Client: The target is a copper-binding protein from Pseudomonadota: MTIRNNIILAGLAATCIYFSAATAHHSHGNYEMTEYTHLEGTVMELHWMNPHTWIYLEVQDGNEEAMVWALEGGSPGALLRGGWEPDTIEAGDEITVRCHRLKDDSNGCLLGFIALPGGEEKEFD

The starting nanobody is: QLQLVESGGGLVQAGGSMRLSCAASRNVIIIYAGWHRQAPGKQRELVAKIHKGNTEYADSVKGRFTISRDNTKNTVYLQMNSLKVEDTAVYYCAAVILGEPGEYWGQGTQVTVSS

Co-folded model of the target and the binder:
């Protein structure tokens, strides 16, 4: 009897986990700030906009299918003070990033640092 | 809260055509969109994707399916022609939206192709 109840509870928990994509509209924007996720990919678009700059990155992880990540960065003002310019990163550039992934494991990340090819990583926050 | 709302699925005879729609629930800028499908007992597979004017298709649907979008309606389409029984699956849309973290998914719409 106890094992059957645990299976039922595990089934409900799995259903809730399965709804992670469906519930992203309830809790997206929550980033896992206790660790960094590392990504490498090709810039699809960069949007130099307030209140946050956005980078969309195509990441090939050795799977059959590349994934698009939405990377949230700092404001244009903060980035300019940090030495970034609107054209420093362009579509087609390969970059590596350290960022804080969304807690629901969807492909969103809050940027910490970006490295351009052959360069040191630099804060993009 | 942003939602992707799929429509247009249903029952169709082999050789027929069907158009799926995926509409964002508010005015947005879509960076990237795709259609995926999952047949019973199979892994989910990418069917088509679009970024700006660039499109890509699974080999199994090339020449029969066309992905497109209408930015004025915040909607992505999948035109499916020359449908085969093998196209029977639940079809899901997914999109990456400007200024939103993560990727949004629709709830899925059933397409059933009868012989």
């Amino acid at each position: 009897m106890t094992i059957r109840n645990n299976i039922i509870l595990a089934g409900l928990a799995a259903t809730c986990i399965y709804f992670s994509a469906a519930t992203a509209h309830h809790s997206h924007g929550n980033y896992e700030m206790t660790e960094y996720t590392h990504l490498e990919g090709t810039v699809m678009e960069l949007h130099w906009m307030n209140p946050h700059t956005w980078i969309y990155l195509e990441v090939q992880d050795g799977n059959e299918e590349a994934m698009v990540w939405a990377l949230e960065g700092g404001s244009p003002g903060a980035l300019l003070r940090g030495g970034w310019e609107p054209d420093t990163i362009e579509a087609g550039d390969e970059i590596t990033v350290r960022c804080h992934r969304l807690k629901d494991d969807s492909n969103g990340c809050l940027l910490g640092f970006i490295a351009l090819p052959g360069g040191e990583e630099k804060e993009f926050d | 809260q942003l939602q992707l709302v799929e429509s247009g699925g249903g029952l169709v005879q082999a050789g027929g055509s069907m158009r799926l729609s995926c509409a964002a629930s508010r005015n947005v800028i879509i960076i990237y969109a795709g259609w995926h499908r999952q047949a019973p007992g199979k892994q989910r597979e990418l069917v088509a994707k679009i970024h700006k004017g660039n499109t890509e298709y699974a080999d199994s649907v090339k020449g029969r399916f066309t992905i497109s979008r209408d930015n004025t309606k915040n909607t992505v389409y999948l035109q499916m022609n020359s449908l085969k029984v093998e196209d029977t699956a639940v079809y899901y849309c997914a999109a990456v939206i400007l200024g939103e973290p993560g990727e949004y998914w629709g709830q899925g719409t059933q397409v059933t192709v009868s012989s």

Consultant: Every structure and binding verdict here is computed, not measured.

Client: The first design has alanine in place of Pro101, numbering straight along each chain. This CDR3 proline rests against target Leu102. Does the variant bind more tightly than the starting nanobody?

Consultant: No, it is predicted to bind about as tightly, so proline stays. Alanine still meets target Leu102 and adds Trp54, suggesting that proline's ring is not essential.

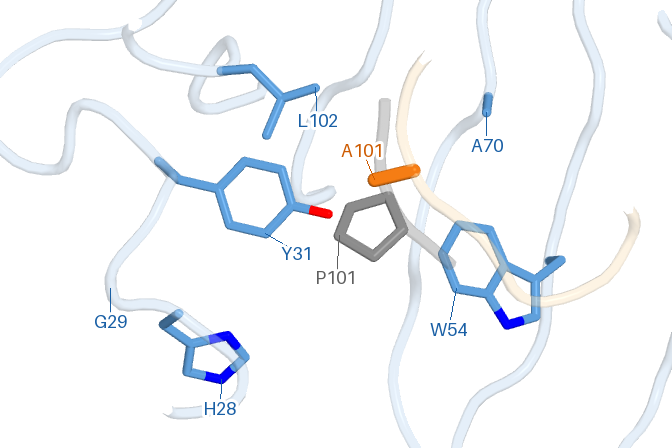
Alanine (orange) in place of Pro101 (gray), with target residues in blue, including Trp54 and Leu102. Here and below, any dashes link polar atoms that lie close in one sampled model; the text goes by what most predictions agree on, which may be fewer bonds.

Client: Next is aspartate in place of Glu100, a CDR3 residue that grazes target Trp54, Tyr56 and Ala70. Is that an improvement over the running best?

Consultant: No, it's a predicted step backward. Aspartate brushes only target Trp54 and Ala70, and the binder shifts. Its Lys49 loses a salt bridge to target Glu58, and its Val96 leaves target Val68. The shorter side chain may reseat the loop at the expense of contacts elsewhere.

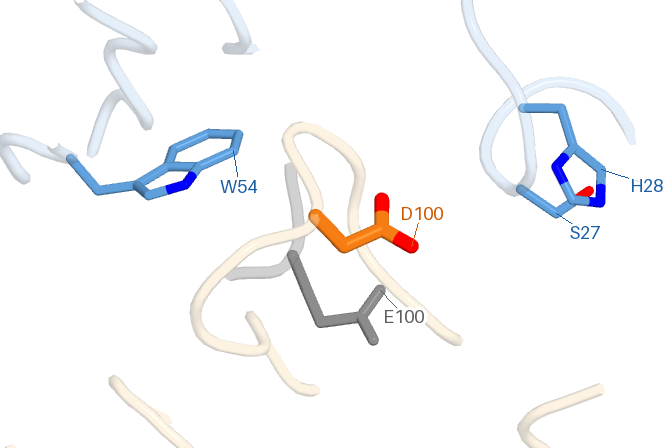
Aspartate in place of Glu100, with target Ser27, His28 and Trp54.

Client: Gly53 in CDR2 has no lasting contact with the target. Is glutamate in place of Gly53 worth pursuing?

Consultant: Yes, it is predicted to bind better and becomes the running best. Glu53 has no lasting contact either, but binder Glu103 now meets target Ser106 and hydrogen-bonds to the backbone of target Asn107. Replacing a flexible glycine might steady CDR2, though local contacts don't explain the gain.

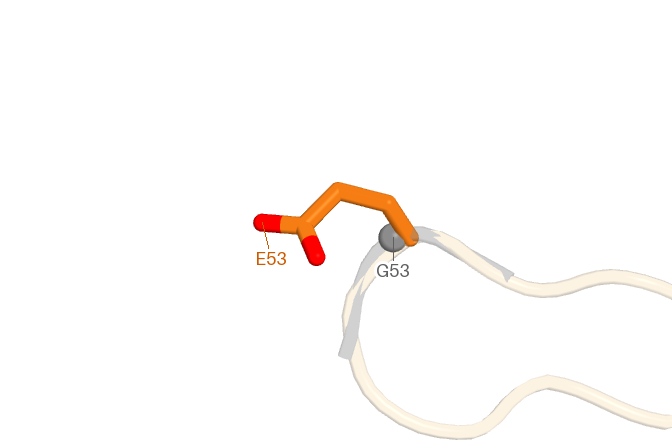
Glutamate in place of Gly53, with no target residue near enough to show.

Client: What about arginine in place of Ile31? That CDR1 isoleucine lies against target Glu45, His47 and Tyr56. Does this design bind more tightly than the running best?

Consultant: No, far less tightly by prediction, so isoleucine stays. No reliable bound arrangement emerges, leaving no new contacts to read. The site probably suits a compact hydrophobic side chain better than a long charged one, despite the target's nearby glutamate.

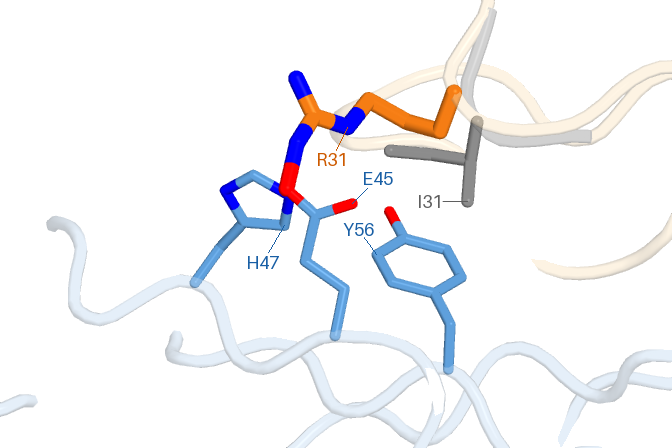
Arginine in place of Ile31, with target Glu45, His47 and Tyr56.

Client: Now take lysine in place of Leu98 and arginine in place of Glu100, both in CDR3. The leucine contacts target His47, Met49 and Tyr56, while the glutamate skims target Trp54 and Ala70. Is the pair an improvement?

Consultant: No, it's computed to be on par, and neither change is kept. The binder shifts, with Lys98 retaining target His47 and Met49 but losing Tyr56, and Arg100 skimming the same residues as before. Lysine's hydrocarbon stem may partly stand in for leucine.

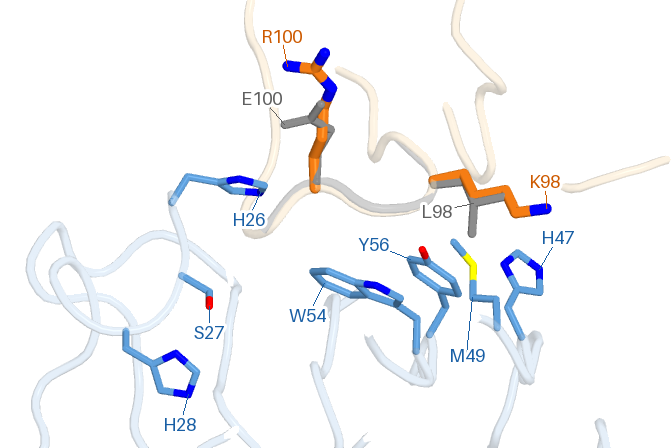
Lysine in place of Leu98 and arginine in place of Glu100, with target residues including His47, Met49, Trp54 and Tyr56.

Client: This design has asparagine in place of Glu56 in CDR2 and aspartate in place of Glu103 in CDR3. Glu56 has no stable target contact, whereas Glu103 touches target Ser106 and Asn107, hydrogen-bonding to the latter's backbone. Is it worth pursuing?

Consultant: Yes, predicted binding is better, and both changes carry forward. Asn56 remains without a stable contact. Asp103 keeps the packing and backbone bond with target Asn107 but leaves Ser106. The shorter acid may fit that loop more neatly, though this pair alone can't tell us which change helps.

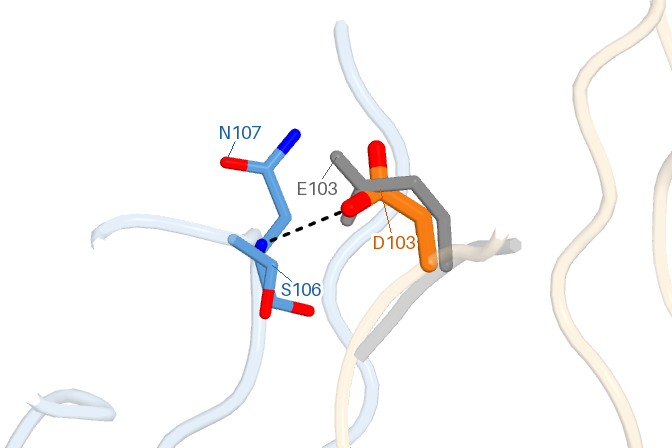
Aspartate in place of Glu103, with target Ser106 and Asn107.

Client: Gly102 in CDR3 lightly brushes target Ala70, Leu102, Ser106, Asn107 and Gly108. Does tyrosine in place of Gly102 give tighter binding than the running best?

Consultant: No, modelled binding is about as tight, so glycine stays. Tyrosine hydrogen-bonds to target Asn30 and leans on Leu102 and Ser106. As the binder shifts, its Ile97 gains a backbone hydrogen bond to target Tyr56, but its Lys49 loses the salt bridge and its Asp103 lets go of target Asn107. Gains and losses seem to cancel.

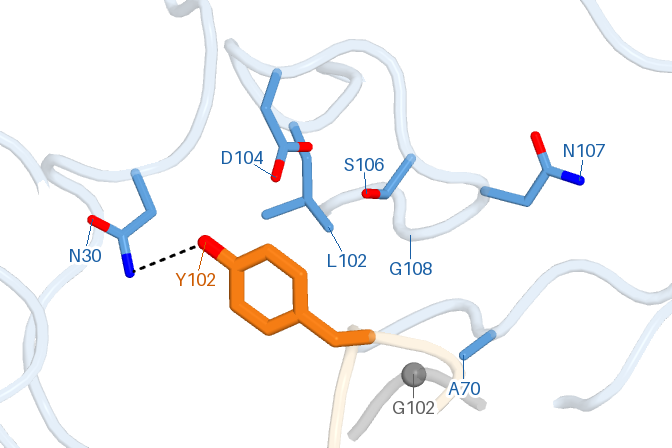
Tyrosine in place of Gly102, with target residues including Asn30, Leu102, Ser106 and Asn107.

Client: Gly99 in CDR3 hydrogen-bonds through its backbone to target Tyr56. Is arginine in place of Gly99 an improvement?

Consultant: No, the prediction puts it level with the running best, which stands. Arginine keeps the bond and adds packing against target Met49 and Trp54, but the binder moves and its Ile31 loses target His47. That loss may offset the added contact.

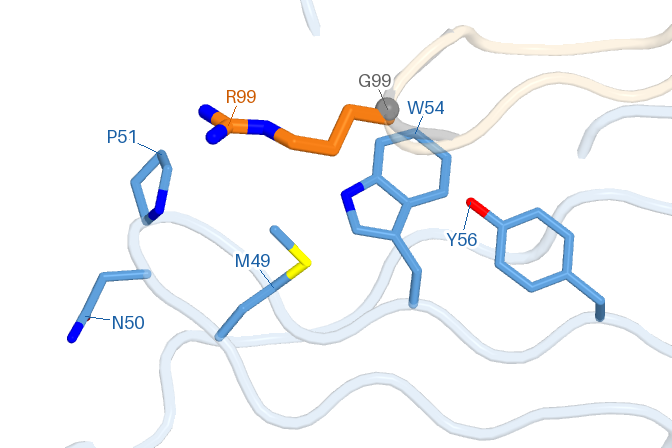
Arginine in place of Gly99, with the old binder overlaid on the new pose near target Met49, Trp54 and Tyr56.

Client: Consider tryptophan in place of Val96, a CDR3 residue nestled against target Tyr56 and Val68. Is that worth pursuing?

Consultant: No, it is predicted to bind far worse and is dropped. The binder adopts a different pose, with the tryptophan against target His38 and Arg98. The bulky ring probably cannot fit where valine sits.

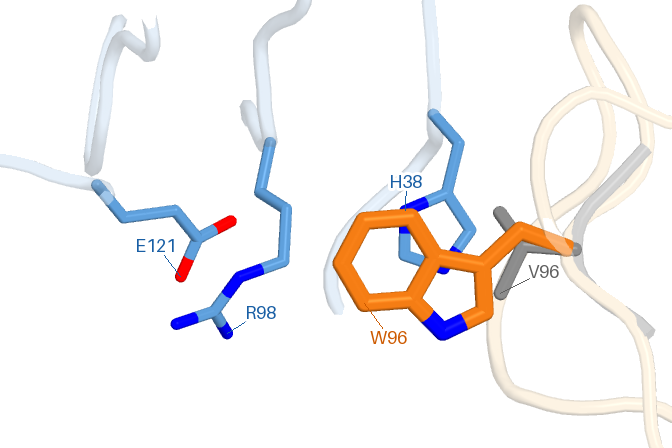
Tryptophan in place of Val96, with the old binder overlaid on the new pose near target His38, Arg98 and Glu121.

Client: Next come alanine in place of Tyr32 and isoleucine in place of Gly102. The CDR1 tyrosine rests on target Val68, and the CDR3 glycine grazes target Ala70, Leu102 and Ser106 through Gly108. Does this design bind more tightly?

Consultant: No, less tightly in the prediction, so neither is kept. Ala32 only brushes target Met44, and Ile102 only brushes target Leu102 and Ser106. The shifted binder gains the backbone bond from its Ile97 to target Tyr56, but loses its Lys49 salt bridge, its Pro101 contact with target Leu102 and its Asp103 bond to the backbone of target Asn107. Removing the ring, crowding CDR3 or both could be responsible.

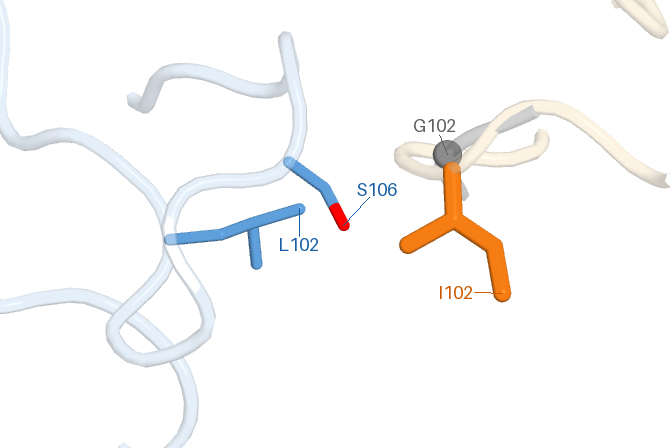
Isoleucine in place of Gly102, with the old binder overlaid on the new pose near target Leu102 and Ser106.

Client: Ile97 in CDR3 makes only glancing contact with target Tyr56. Is leucine in place of Ile97 an improvement over the running best?

Consultant: Yes, a predicted improvement, and it carries forward. Leu97 hydrogen-bonds to target Tyr56 through its backbone. Leucine branches farther from the main chain than isoleucine does, which may let the loop form that bond without sacrificing other contacts.

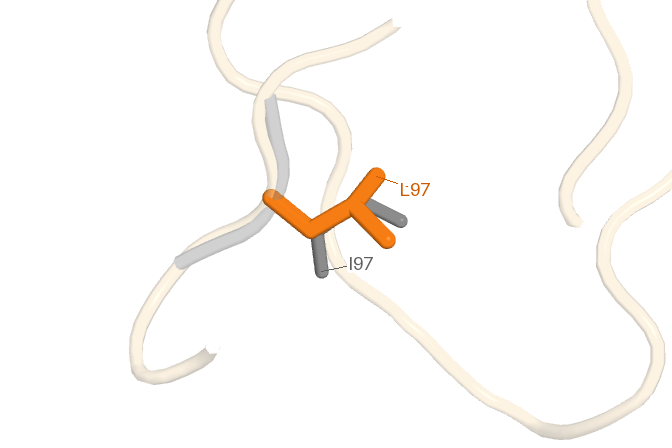
Leucine in place of Ile97, with no target residue near enough to show.

Client: Binder Asp103 now sits against target Asn107, hydrogen-bonding to both its backbone and its side chain. Is glutamate in place of Asp103 worth pursuing?

Consultant: No, computed binding is worse, so aspartate stays. Glutamate loses those bonds and just skims target Ser106 and Asn107. The charge is the same, so its extra carbon likely misplaces the carboxylate. This also suggests that aspartate contributes to the earlier paired gain.

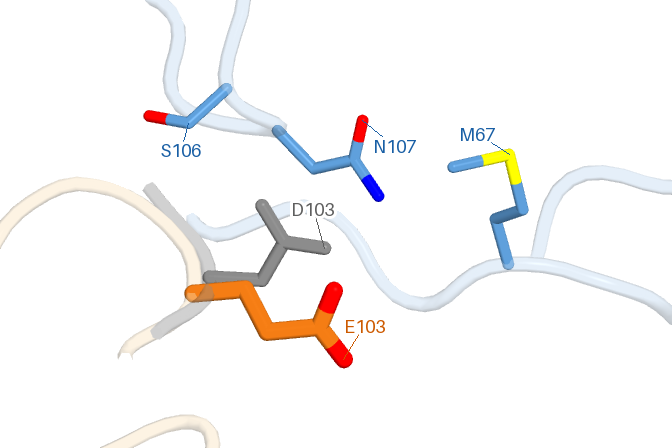
Glutamate in place of Asp103, with target Met67, Ser106 and Asn107.

Client: How about phenylalanine in place of Tyr32, the CDR1 residue lying on target Val68? Does it bind more tightly than the running best?

Consultant: No, it is expected to bind less tightly, and tyrosine stays. Phenylalanine still meets target Val68, but binder Asp103 loses its bond to the side chain of target Asn107. The hydroxyl seems to matter, although the contacts don't show how.

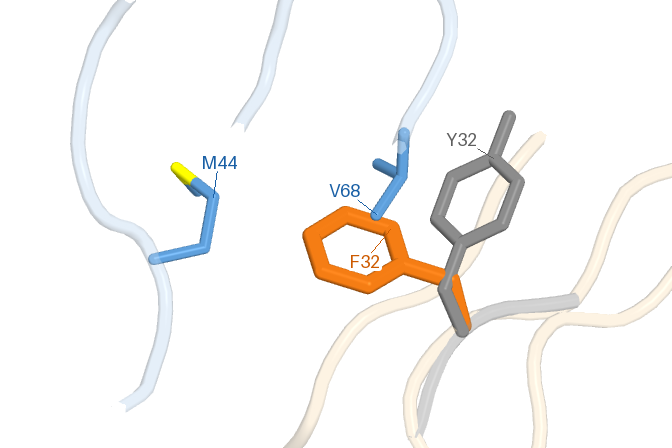
Phenylalanine in place of Tyr32, with target Met44 and Val68.

Client: This design combines tyrosine in place of His51 with isoleucine in place of Leu97. The CDR2 histidine touches target Met44 and Glu45 and hydrogen-bonds to the latter, while the CDR3 leucine has its backbone bond to target Tyr56. Is it an improvement?

Consultant: No, it's a large predicted step backward, and both are dropped. Tyr51 keeps histidine's contacts and adds a hydrogen bond to the backbone of target Met44, but Ile97 merely grazes target Tyr56. The binder shifts, losing its Lys49 salt bridge, its Lys52 contact with target Glu45 and its Asp103 bond to the side chain of target Asn107. Undoing the leucine change probably costs something, and the larger ring may add to that.

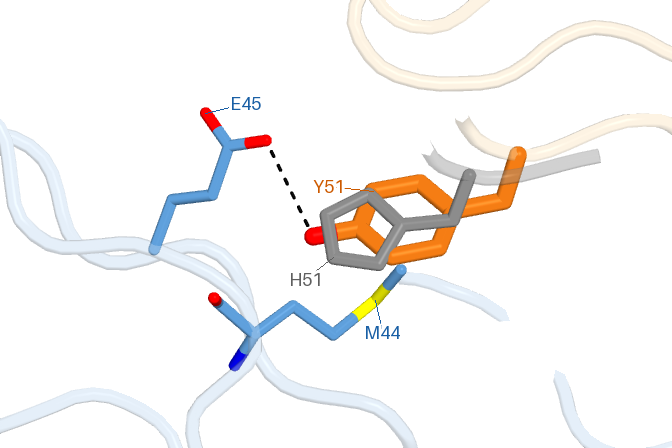
Tyrosine in place of His51, with target Met44 and Glu45.

Client: And lysine in place of His51 as a single change, where histidine packs against target Met44 and bonds to Glu45? Is that worth pursuing?

Consultant: No, predicted binding is far worse, so histidine stays. In a shifted pose, lysine keeps target Met44 and forms a salt bridge with target Glu58, but loses Glu45. A new charge pair apparently cannot replace the fit and hydrogen bonding of histidine's compact ring.

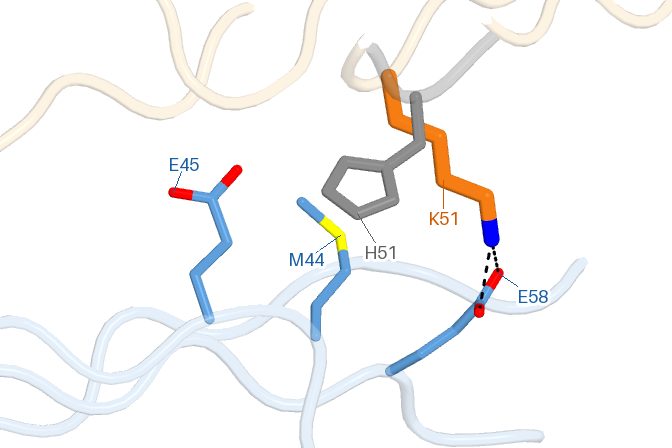
Lysine in place of His51, with target Met44, Glu45 and Glu58.

Client: Take valine in place of Tyr32 with tyrosine in place of Lys52. The CDR1 tyrosine contacts target Val68, and the CDR2 lysine lies against target Glu45. Does this design bind more tightly?

Consultant: No, it is modelled as binding less tightly, and the running best stands. Val32 still touches target Val68, and Tyr52 both touches and hydrogen-bonds to target Glu45. The binder shifts, its Pro101 reaching target His26 while its Asp103 loses the bond to the side chain of target Asn107. Losing Tyr32 is a plausible cause, given the other designs that replace it, but the two changes aren't separated.

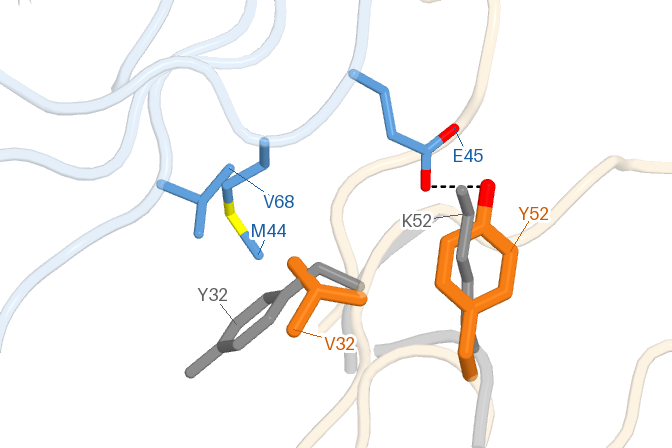
Valine in place of Tyr32 and tyrosine in place of Lys52, with target Met44, Glu45 and Val68.

Client: Pro101 in CDR3 now rests against target Trp54 and Leu102. Is leucine in place of Pro101 an improvement over the running best?

Consultant: No, it's predicted to be on par, so proline stays. Leucine keeps target Leu102 and trades Trp54 for target Asn30 and Tyr31. The binder moves and its Leu97 loses the backbone bond to target Tyr56, perhaps cancelling any benefit.

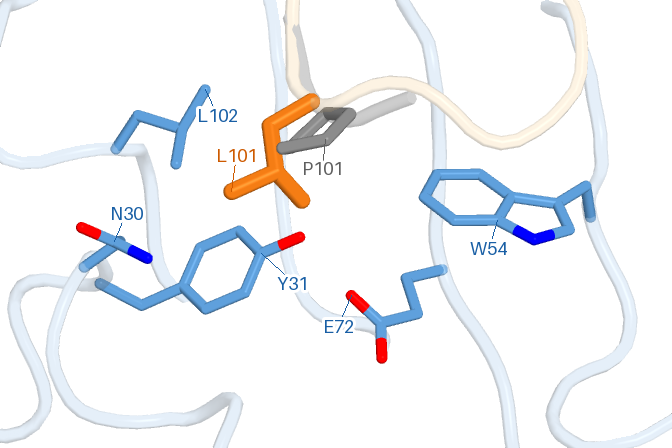
Leucine in place of Pro101, with target residues including Asn30, Tyr31, Trp54 and Leu102.

Client: Which design is best overall?

Consultant: The one with glutamate in place of Gly53, asparagine in place of Glu56, leucine in place of Ile97 and aspartate in place of Glu103. It is predicted to bind far better than the start, with a confidently modelled interface.

Its sequence is: QLQLVESGGGLVQAGGSMRLSCAASRNVIIIYAGWHRQAPGKQRELVAKIHKENTNYADSVKGRFTISRDNTKNTVYLQMNSLKVEDTAVYYCAAVLLGEPGDYWGQGTQVTVSS

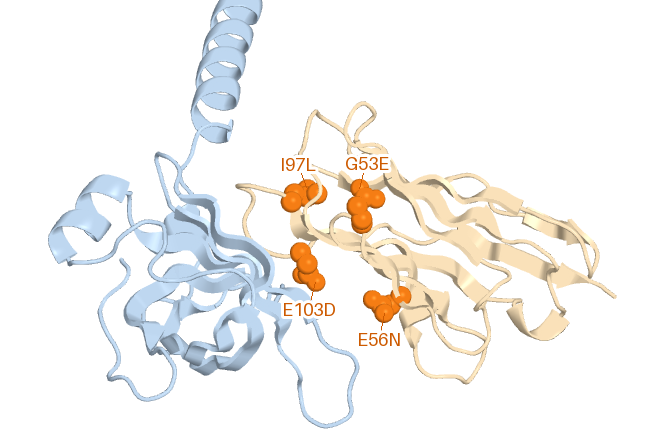
The whole final complex, with the target pale blue, the binder pale orange and the side chains that differ from the start as orange spheres.

Client: So what does this target want from a binder?

Consultant: The predictions favor modestly sized hydrophobic side chains around target Tyr56, supplied by binder Ile31, Val96 and Leu98, plus backbone hydrogen bonds to it from binder Leu97 and Gly99. They also favor binder Tyr32, hydroxyl included, against target Val68, and the short acid Asp103 against target Asn107. In CDR2, the preferred design holds His51 against target Met44 and Glu45, Lys52 against Glu45, and Lys49 in a salt bridge with target Glu58, while framework Leu46 meets target Glu65. Binder Glu53 is favored despite having no lasting contact, and the separate value of binder Asn56 is unknown.

The predictions argue against arginine at binder position 31, tryptophan at 96, aspartate at 100, glutamate at 103, and the replacements tried for Tyr32 and His51. Binder positions 98 to 102 tolerate several changes without benefit. Above all, the predictions favor preserving the existing network, since a new contact that shifts the binder often comes at the cost of another.